Designing a minibinder for shikimate kinase

The target is shikimate kinase from Microbacteriaceae: MKLVLIGPPAAGKSRIGKRIARLLDLPYIDTDKLVVAEHGAIPDIFAEHGEAHFRALERAAVTQALTTDAVISFGGGAVLDEDTQRDIRNVPVVQLTVQPHAVAARLGNGKRPLVPDVDAWVALYATRKPIYESLADQSFDTSDLPTEQVAEQIATWAREQFTAPETRPHAAEERIR

The starting minibinder is: QDEEDEEDDEDDLEELLELYQDLFEERIFFLSQKLGPKGSKEIKQRVREFYYPQFLAIRDAIKADYLESKQ

Computed backbone of the complex, before any changes:
């Protein structure tokens, strides 16, 4: 059983993903943490080698994670890679969505002057939203629900995908003809 | 539950720092495009190197401010 979580930063992928993994009795894998464990701090990778190099390491971490039965959380930009998009077409993919008002609250409602504001997040999310939506088999909003409740809803949906595999869409065949 | 709350705070902080990293790279990208597409890779690296100490200082300040708010 593999479950992939995608979505923008501040959607709650880590806290929700860990809870889903516990509910499903699966390991939790975070692709950014795989990069960190093997290659060091992500900001240092960007500074020394640039974004393209980080994206290559991120791609390798995704490939490694997909060899394991787990709940796998993708870093927010991991889905930009077209080979990654192809690799997850046959895996259940959940998008975590979040509304700007909830992001603003998580960022401190403008009371933390060093923290990026919600408008910056909205602009970043707008560049990635179509990709998330094209890949997701199901979306769950994290804006106004307790973490445990969202995790329970996702775990219930995920169990249905694995107990009835003939009803899970084969995205590659259905999307590409 | 105190352990779970601390893990959630760490996870939330990591997502905040991920956002800051993405926004920093977007800013470097926009700055390098203004300076010319032909040299943008080399220019991007030089601009990143120039701002990297400031990026780290702000990241560390964000982290410290977040952790203080949880006390």
């Amino acid at each position: 059983m593999k479950l992939v979580l995608i979505g923008p930063p501040a959607a709650g992928k880590s806290r929700i993903g860990k809870r889903i993994a516990r509910l499903l009795d699966l390991p939790y894998i975070d692709t950014d943490k795989l990069v960190v464990a093997e290659h060091g701090a992500i900001p240092d990778i960007f500074a020394e080698h640039g974004e393209a190099h980080f994206r290559a390491l991120e791609r390798a971490a995704v490939t490694q994670a997909l060899t394991t039965d787990a709940v796998i959380s993708f870093g927010g930009g991991a889905v930009l890679d077209e080979d990654t998009q192809r690799d997850i077409r046959n895996v259940p993919v959940v998008q975590l969505t979040v509304q700007p008002h909830a992001v603003a609250a998580r960022l401190g409602n403008g009371k933390r002057p060093l923290v990026p504001d919600v408008d910056a997040w909205v602009a970043l999310y707008a560049t990635r939203k179509p990709i998330y939506e094209s890949l997701a088999d199901q979306s769950f909003d994290t804006s106004d629900l307790p973490t445990e409740q969202v995790a329970e809803q996702i775990a219930t949906w995920a169990r249905e995908q694995f107990t009835a595999p003939e009803t899970r869409p084969h995205a590659a065949e259905e999307r590409i003809r | 539950q105190d352990e779970e709350d601390e893990e959630d705070d760490e996870d939330d902080l990591e997502e905040l720092l991920e956002l800051y990293q993405d926004l920093f790279e977007e800013r470097i990208f926009f700055l390098s495009q203004k300076l010319g597409p032909k040299g943008s890779k080399e220019i991007k690296q030089r601009v990143r190197e120039f701002y990297y100490p400031q990026f780290l200082a702000i990241r560390d300040a964000i982290k410290a401010d977040y952790l203080e708010s949880k006390q």

All structures and binding effects described here are computed, and none has been measured.

1. The first variant is D8A+Q45K. D8, in the binder's first helix, lies against target R15 and forms salt bridges with R15 and R19. Q45, in the second helix, hydrogen-bonds to the backbone of target A47. In this variant, the predicted interaction with the target is weakened. The model finds no reliable placement for the binder, so new contacts cannot be read. Removing a negative charge beside the arginines is a plausible cause, but the two mutations are not separated here.

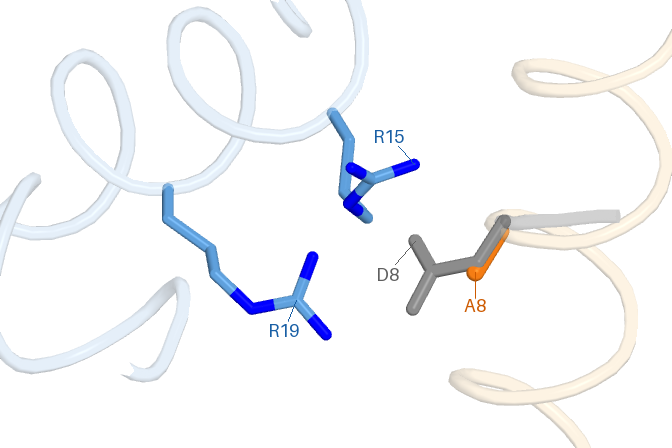
D8A is shown with target R15 and R19; in the close-ups, the old side chain is gray, the new one orange and the target's residues blue. Dashes in these pictures mark polar contacts in a single prediction; the text goes by what most predictions agree on, which may be fewer bonds.

2. Y52P changes a second-helix tyrosine that rests on target P43 and A47 and hydrogen-bonds to D44, including its backbone. In simulations of the complex, this variant is predicted to bind less favorably than the starting design, and its position is uncertain. Proline has neither the aromatic ring nor the hydroxyl, and it lacks the backbone NH that a helix normally uses. Lost contacts and a distorted helix may both contribute.

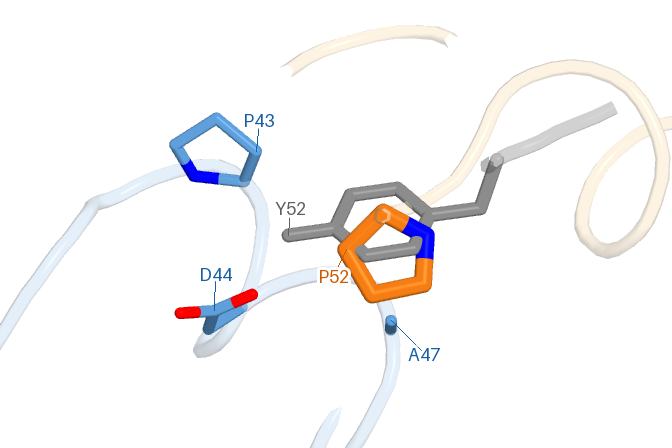
Y52P is shown with target P43, D44 and A47.

3. Q21V+I62R alters both helices. Binder Q21 touches target P43 and F46, while I62 sits against the loop residues L114 and V115. Here predicted binding goes down sharply, and no dependable complex emerges. Valine is short and a poor helix former, and arginine brings a charge to a nonpolar patch, so either could be responsible. The starting design remains the best design so far.

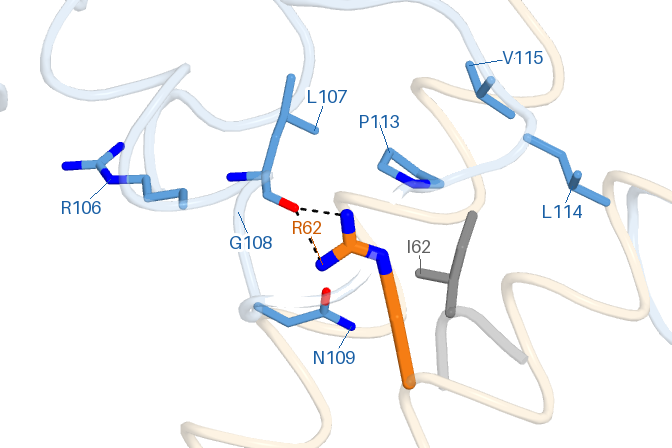
I62R is shown with target R106 to N109 and P113 to V115.

4. Q21F+F29R changes two first-helix residues. Q21 contacts target P43 and F46, and F29 has no lasting contact with the target. With these mutations, the modelled complex seems much more tightly bound. F21 keeps both of the glutamine's partners and also reaches target I42, while R29 makes no consistent contact. Nearby, binder D11 gains a hydrogen bond to target S14 as E15 loses one. An aromatic ring on a hydrophobic patch is an attractive explanation, although neither mutation is tested alone. Both are carried forward.

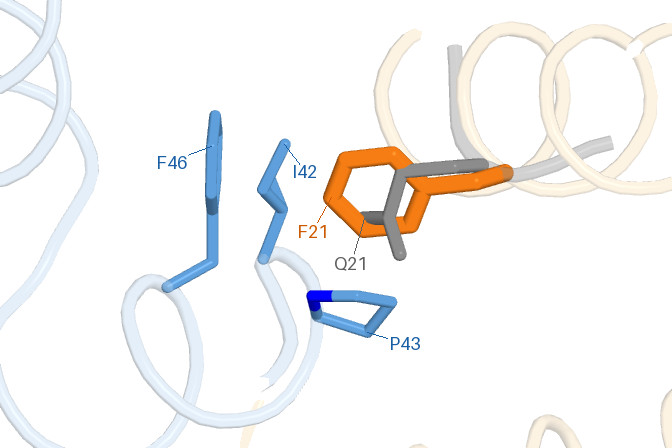
Q21F is shown with target I42, P43 and F46.

5. Next comes E14Q+Y52F. Binder E14 forms a salt bridge with target K33. Y52 rests on P43 and A47 and hydrogen-bonds to D44 and to the backbone of P43 and D44. The variant behaves computationally as a severely compromised binder relative to the best design so far. Q14 no longer engages the target, and F52 retains the ring's packing without the hydrogen bonds. Each mutation nearly preserves shape while removing a polar interaction, which suggests that shape is not enough at one or both sites.

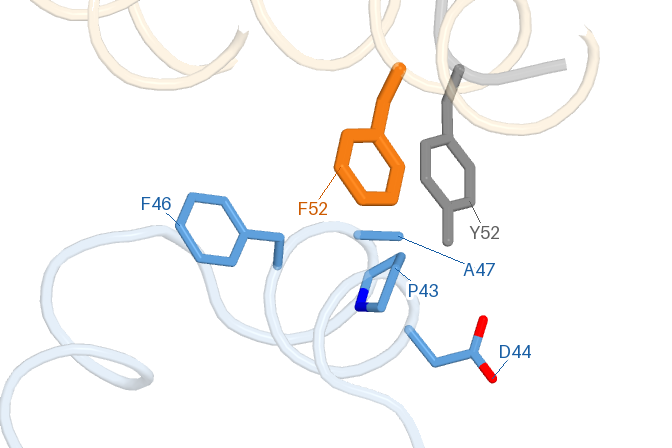
Y52F is shown with target P43, D44, F46 and A47.

6. D8A now appears alone, on the best design so far, where D8 still lies against target R15 and pairs with R15 and R19. The computed interaction with the target is weakened. A8 only grazes R15, and the salt bridges are gone. Binder D11 picks up contact with R15, apparently without making up the loss. This single mutation supports the idea that the arginines favor a carboxylate at position 8.

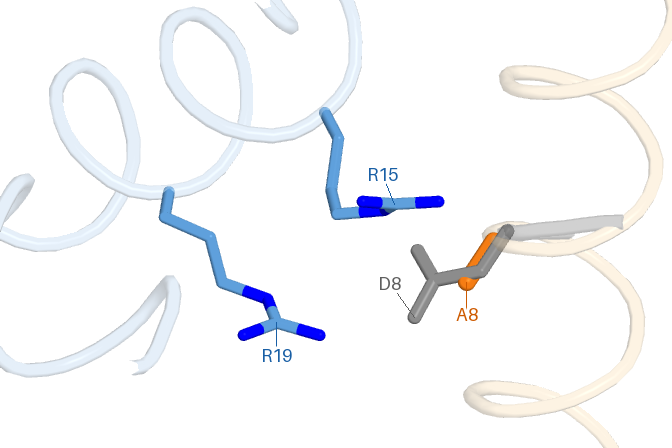
D8A is shown beside target R15 and R19.

7. In E14D+Q45L, the old binder residues supply a salt bridge to target K33 and a hydrogen bond to the backbone of A47, respectively. The variant is predicted to bind less favorably than the best design so far. D14 preserves the salt bridge, whereas leucine's side chain cannot hydrogen-bond and merely brushes target G50. The lost bond may matter, but so may the shorter reach and lower helix propensity of aspartate.

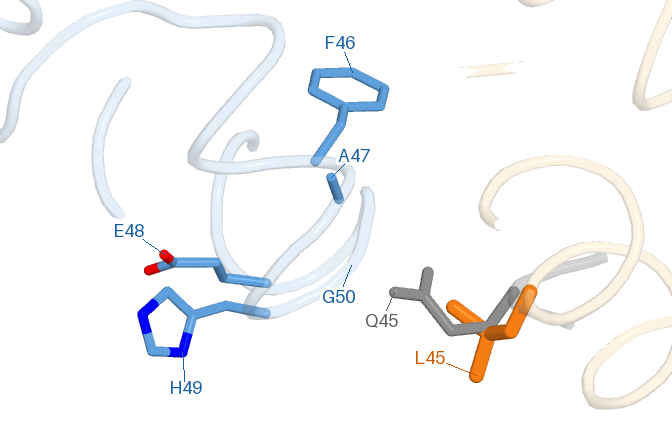
Q45L is shown with target F46 to G50.

8. E18H+L19W changes neighbors in the first helix. Binder E18 sits close to the like charge of target D32, and L19 nestles among P9, L107 and W121. For this pair, predicted binding falls steeply, and the model cannot settle on a bound arrangement. Histidine might ease the repulsion from D32, but tryptophan may be too large for the space that leucine fills. Their separate effects remain unknown.

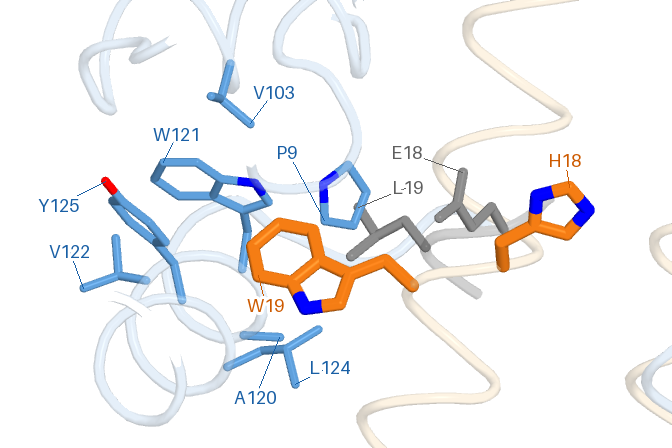
L19W and E18H are shown laid onto the earlier design's pose, with target residues including P9, W121, L124 and Y125.

9. E25M replaces a first-helix glutamate that touches target F46 and lies near the negatively charged E51. With E25M, the modelled complex seems more tightly bound. M25 lies against target F46, E51 and F54. The gain probably comes from removing a repulsion while bringing a flexible, nonpolar side chain to the aromatic rings. It comes even though binder Q45 loses its hydrogen bond to target A47, so that bond appears dispensable. E25M joins the best design so far.

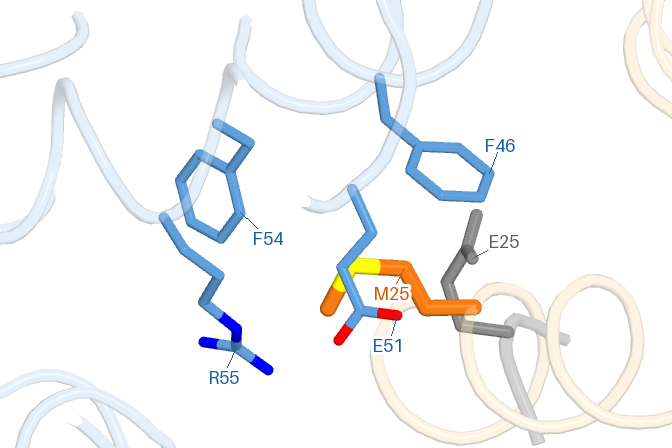
E25M is shown with target F46, E51, F54 and R55.

10. D8E+F24H again involves the first helix. Binder D8 now touches target R15 and forms a salt bridge with R19, and F24 leans on F46. The variant is predicted to be a far poorer binder than the best design so far, with no trustworthy placement on the target. Glutamate keeps the charge but moves it outward, and histidine makes the partner of F46 more polar. Either the geometry at position 8 or the hydrophobicity at 24 could account for the result.

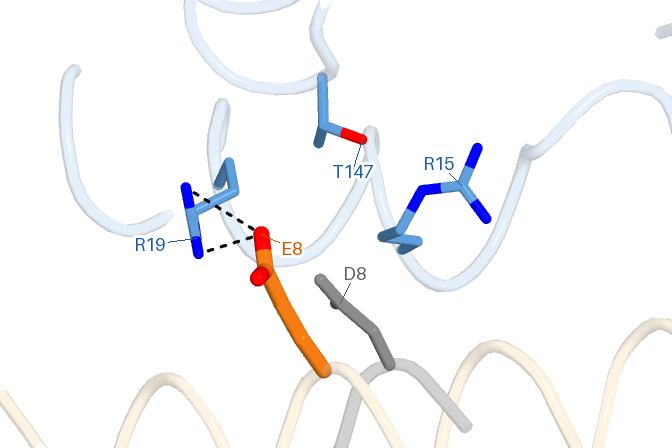
D8E is shown with target R15, R19 and T147.

11. D8K+D12E changes two binder aspartates a helical turn apart. D8 pairs with target R19 and touches R15, while D12 pairs with R15. In this variant, the predicted interaction is greatly weakened. Neither new residue holds a steady contact. Binder E15 takes up a salt bridge with R15 but loses its contacts with target A10. Lysine is probably repelled by the arginines, and the longer E12 may be poorly positioned. Every variant that replaces D8 has now fared worse in the predictions.

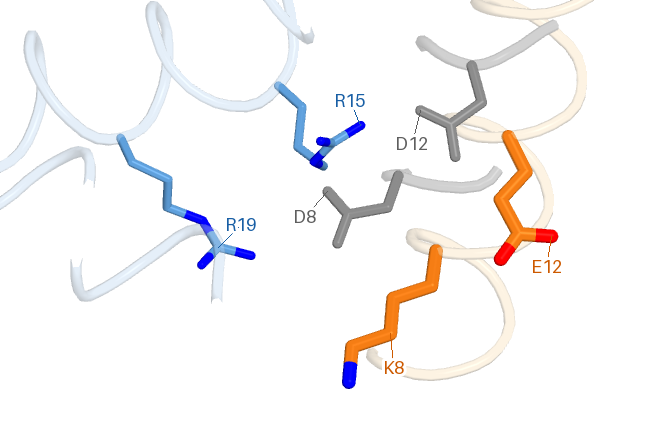
D8K and D12E are shown with target R15 and R19.

12. F21V+F24V replaces two binder phenylalanines. F21 covers target I42, P43 and F46, and F24 also meets F46. In simulations, this variant is predicted to bind far less favorably than the best design so far. V21 reaches only P43, and V24 falls out of contact, so neither touches F46. Valine is hydrophobic too, which suggests that this patch also requires size and reach. Its weaker preference for helices may add to the cost.

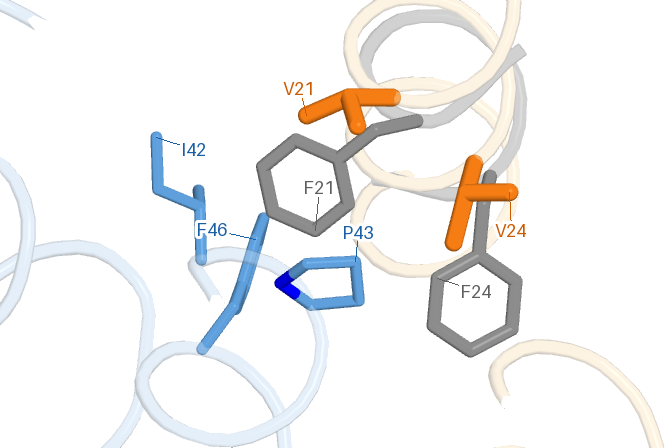
F21V and F24V are shown with target I42, P43 and F46.

13. The next variant is R29K+Y66A. In the best design so far, binder R29 has come to form a salt bridge with target E51, though it is also near the positive R55. Y66, in the second helix, lies against target R112. Computed binding drops a long way. K29 only skims E51 and L80, and A66 loses touch with the target. Binder I62 also loses contact with target L114, and S69 its hydrogen bond to R112. A looser hold on that loop and the lost salt bridge are both reasonable explanations.

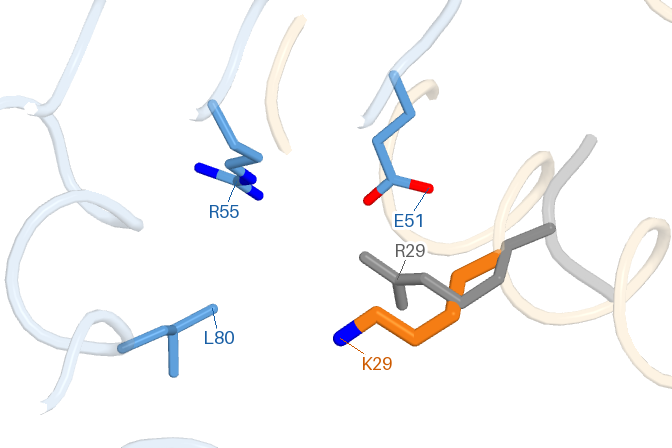
R29K is shown with target E51, R55 and L80.

14. D2S+D22M replaces two first-helix aspartates. Binder D2 has no regular contact with the target, while D22 forms a salt bridge with R128. With this pair, the complex is predicted to be more tightly bound. S2 likewise stays out of contact, and M22 settles against target P9, G76 and L124. Binder E26 takes over the pairing with R128, and D65 gains a salt bridge with R112. The design probably benefits from adding nonpolar packing while R128 keeps a partner, although a contribution from D2S cannot be excluded. Both mutations are carried forward.

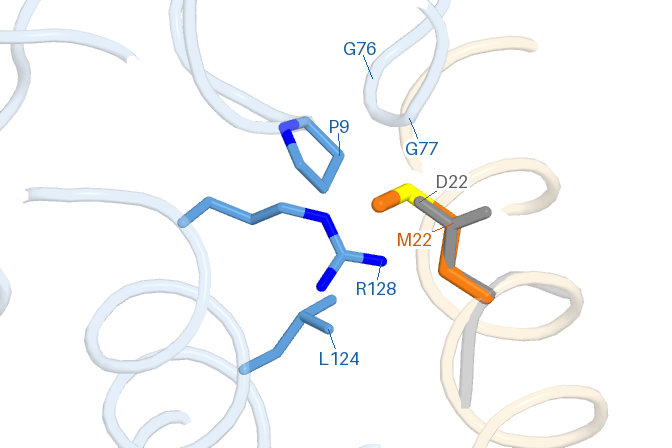
D22M is shown with target P9, G76, G77, L124 and R128.

15. In L19F+S69K, the old binder leucine sits among target P9, L107, P116 and W121, and the serine, near the end of the second helix, hydrogen-bonds to R112. The variant behaves in the calculations as a much weaker binder than the best design so far. F19 keeps the leucine's partners and adds A120 and L124. K69 loses the hydrogen bond and makes only glancing contact with target K111 and R112, whose positive charges may repel it.

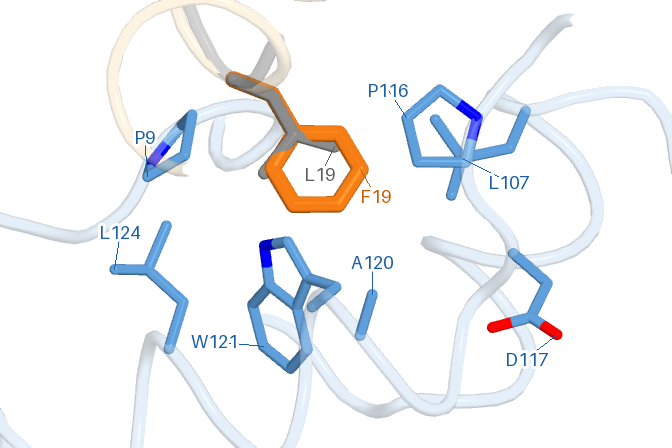
L19F is shown with target P9, L107, P116, D117, A120, W121 and L124.

16. L19F is now made alone, replacing the same contacts of binder L19 with target P9, L107, P116 and W121. The predicted interaction is weakened, though less severely than with L19F+S69K, which suggests that S69K carries a cost of its own. F19 again adds A120 and L124, so the contacts alone do not explain the loss. A rigid ring may crowd a space suited to leucine, which would also fit the earlier variant containing L19W.

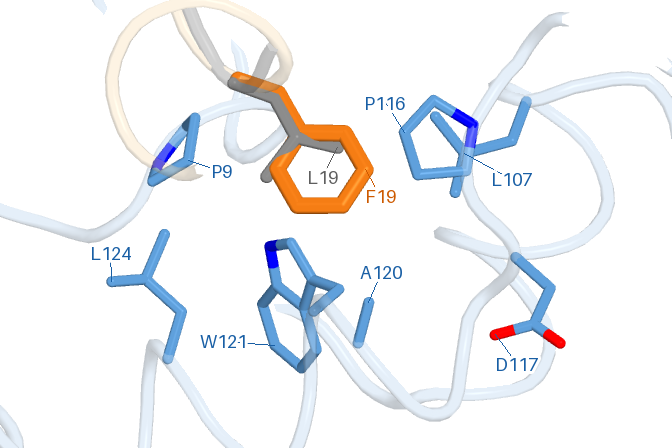
L19F alone is shown with target P9, L107, P116, D117, A120, W121 and L124.

The best design overall is variant 14, which carries D2S+Q21F+D22M+E25M+F29R. It is predicted to bind far better than the starting design, and its interface is modelled with confidence. Its sequence is: QSEEDEEDDEDDLEELLELYFMLFMERIRFLSQKLGPKGSKEIKQRVREFYYPQFLAIRDAIKADYLESKQ

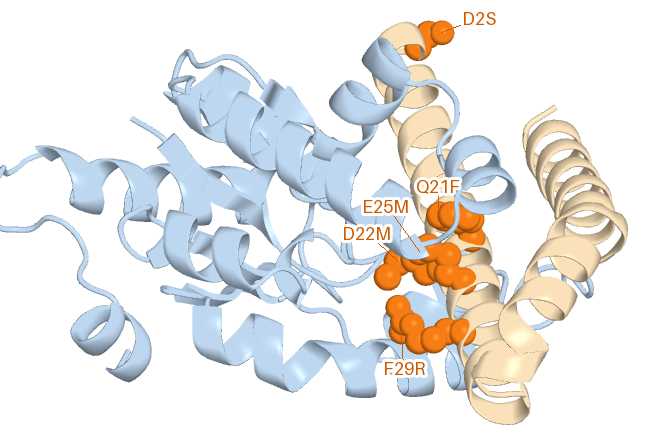
The whole final complex is shown with the target in pale blue, the binder in pale orange and the side chains that differ from the start as orange spheres.

For this target, the predictions favor a first helix that is acidic in its early turns and hydrophobic farther along. Binder D8 and D12 meet target R19 and R15, supported by E4, E7, D11 and E14 along the same basic surface. E15 hydrogen-bonds to the target backbone from A10 to K13, although its role is never tested by mutation. Farther along, the favored residues are leucine at 19, methionine at 22 against target P9 and L124, and the large nonpolar F21, F24 and M25 around target F46. Binder E26 and R29 pair with target R128 and E51 at the edge.

On the second helix, the predictions favor keeping Y52 for both its packing and its hydrogen bonds to target D44. They also favor nonpolar I62 against target L114 and V115, with D65 and S69 as partners for R112. They argue against removing or reversing the charge at binder position 8, an acid at 25, aromatic rings at 19, valines at 21 and 24, proline at 52 and lysine at 69. The evidence is most direct for D8A, L19F, E25M and Y52P, each made alone, and the other preferences rest on paired mutations or modelled contacts.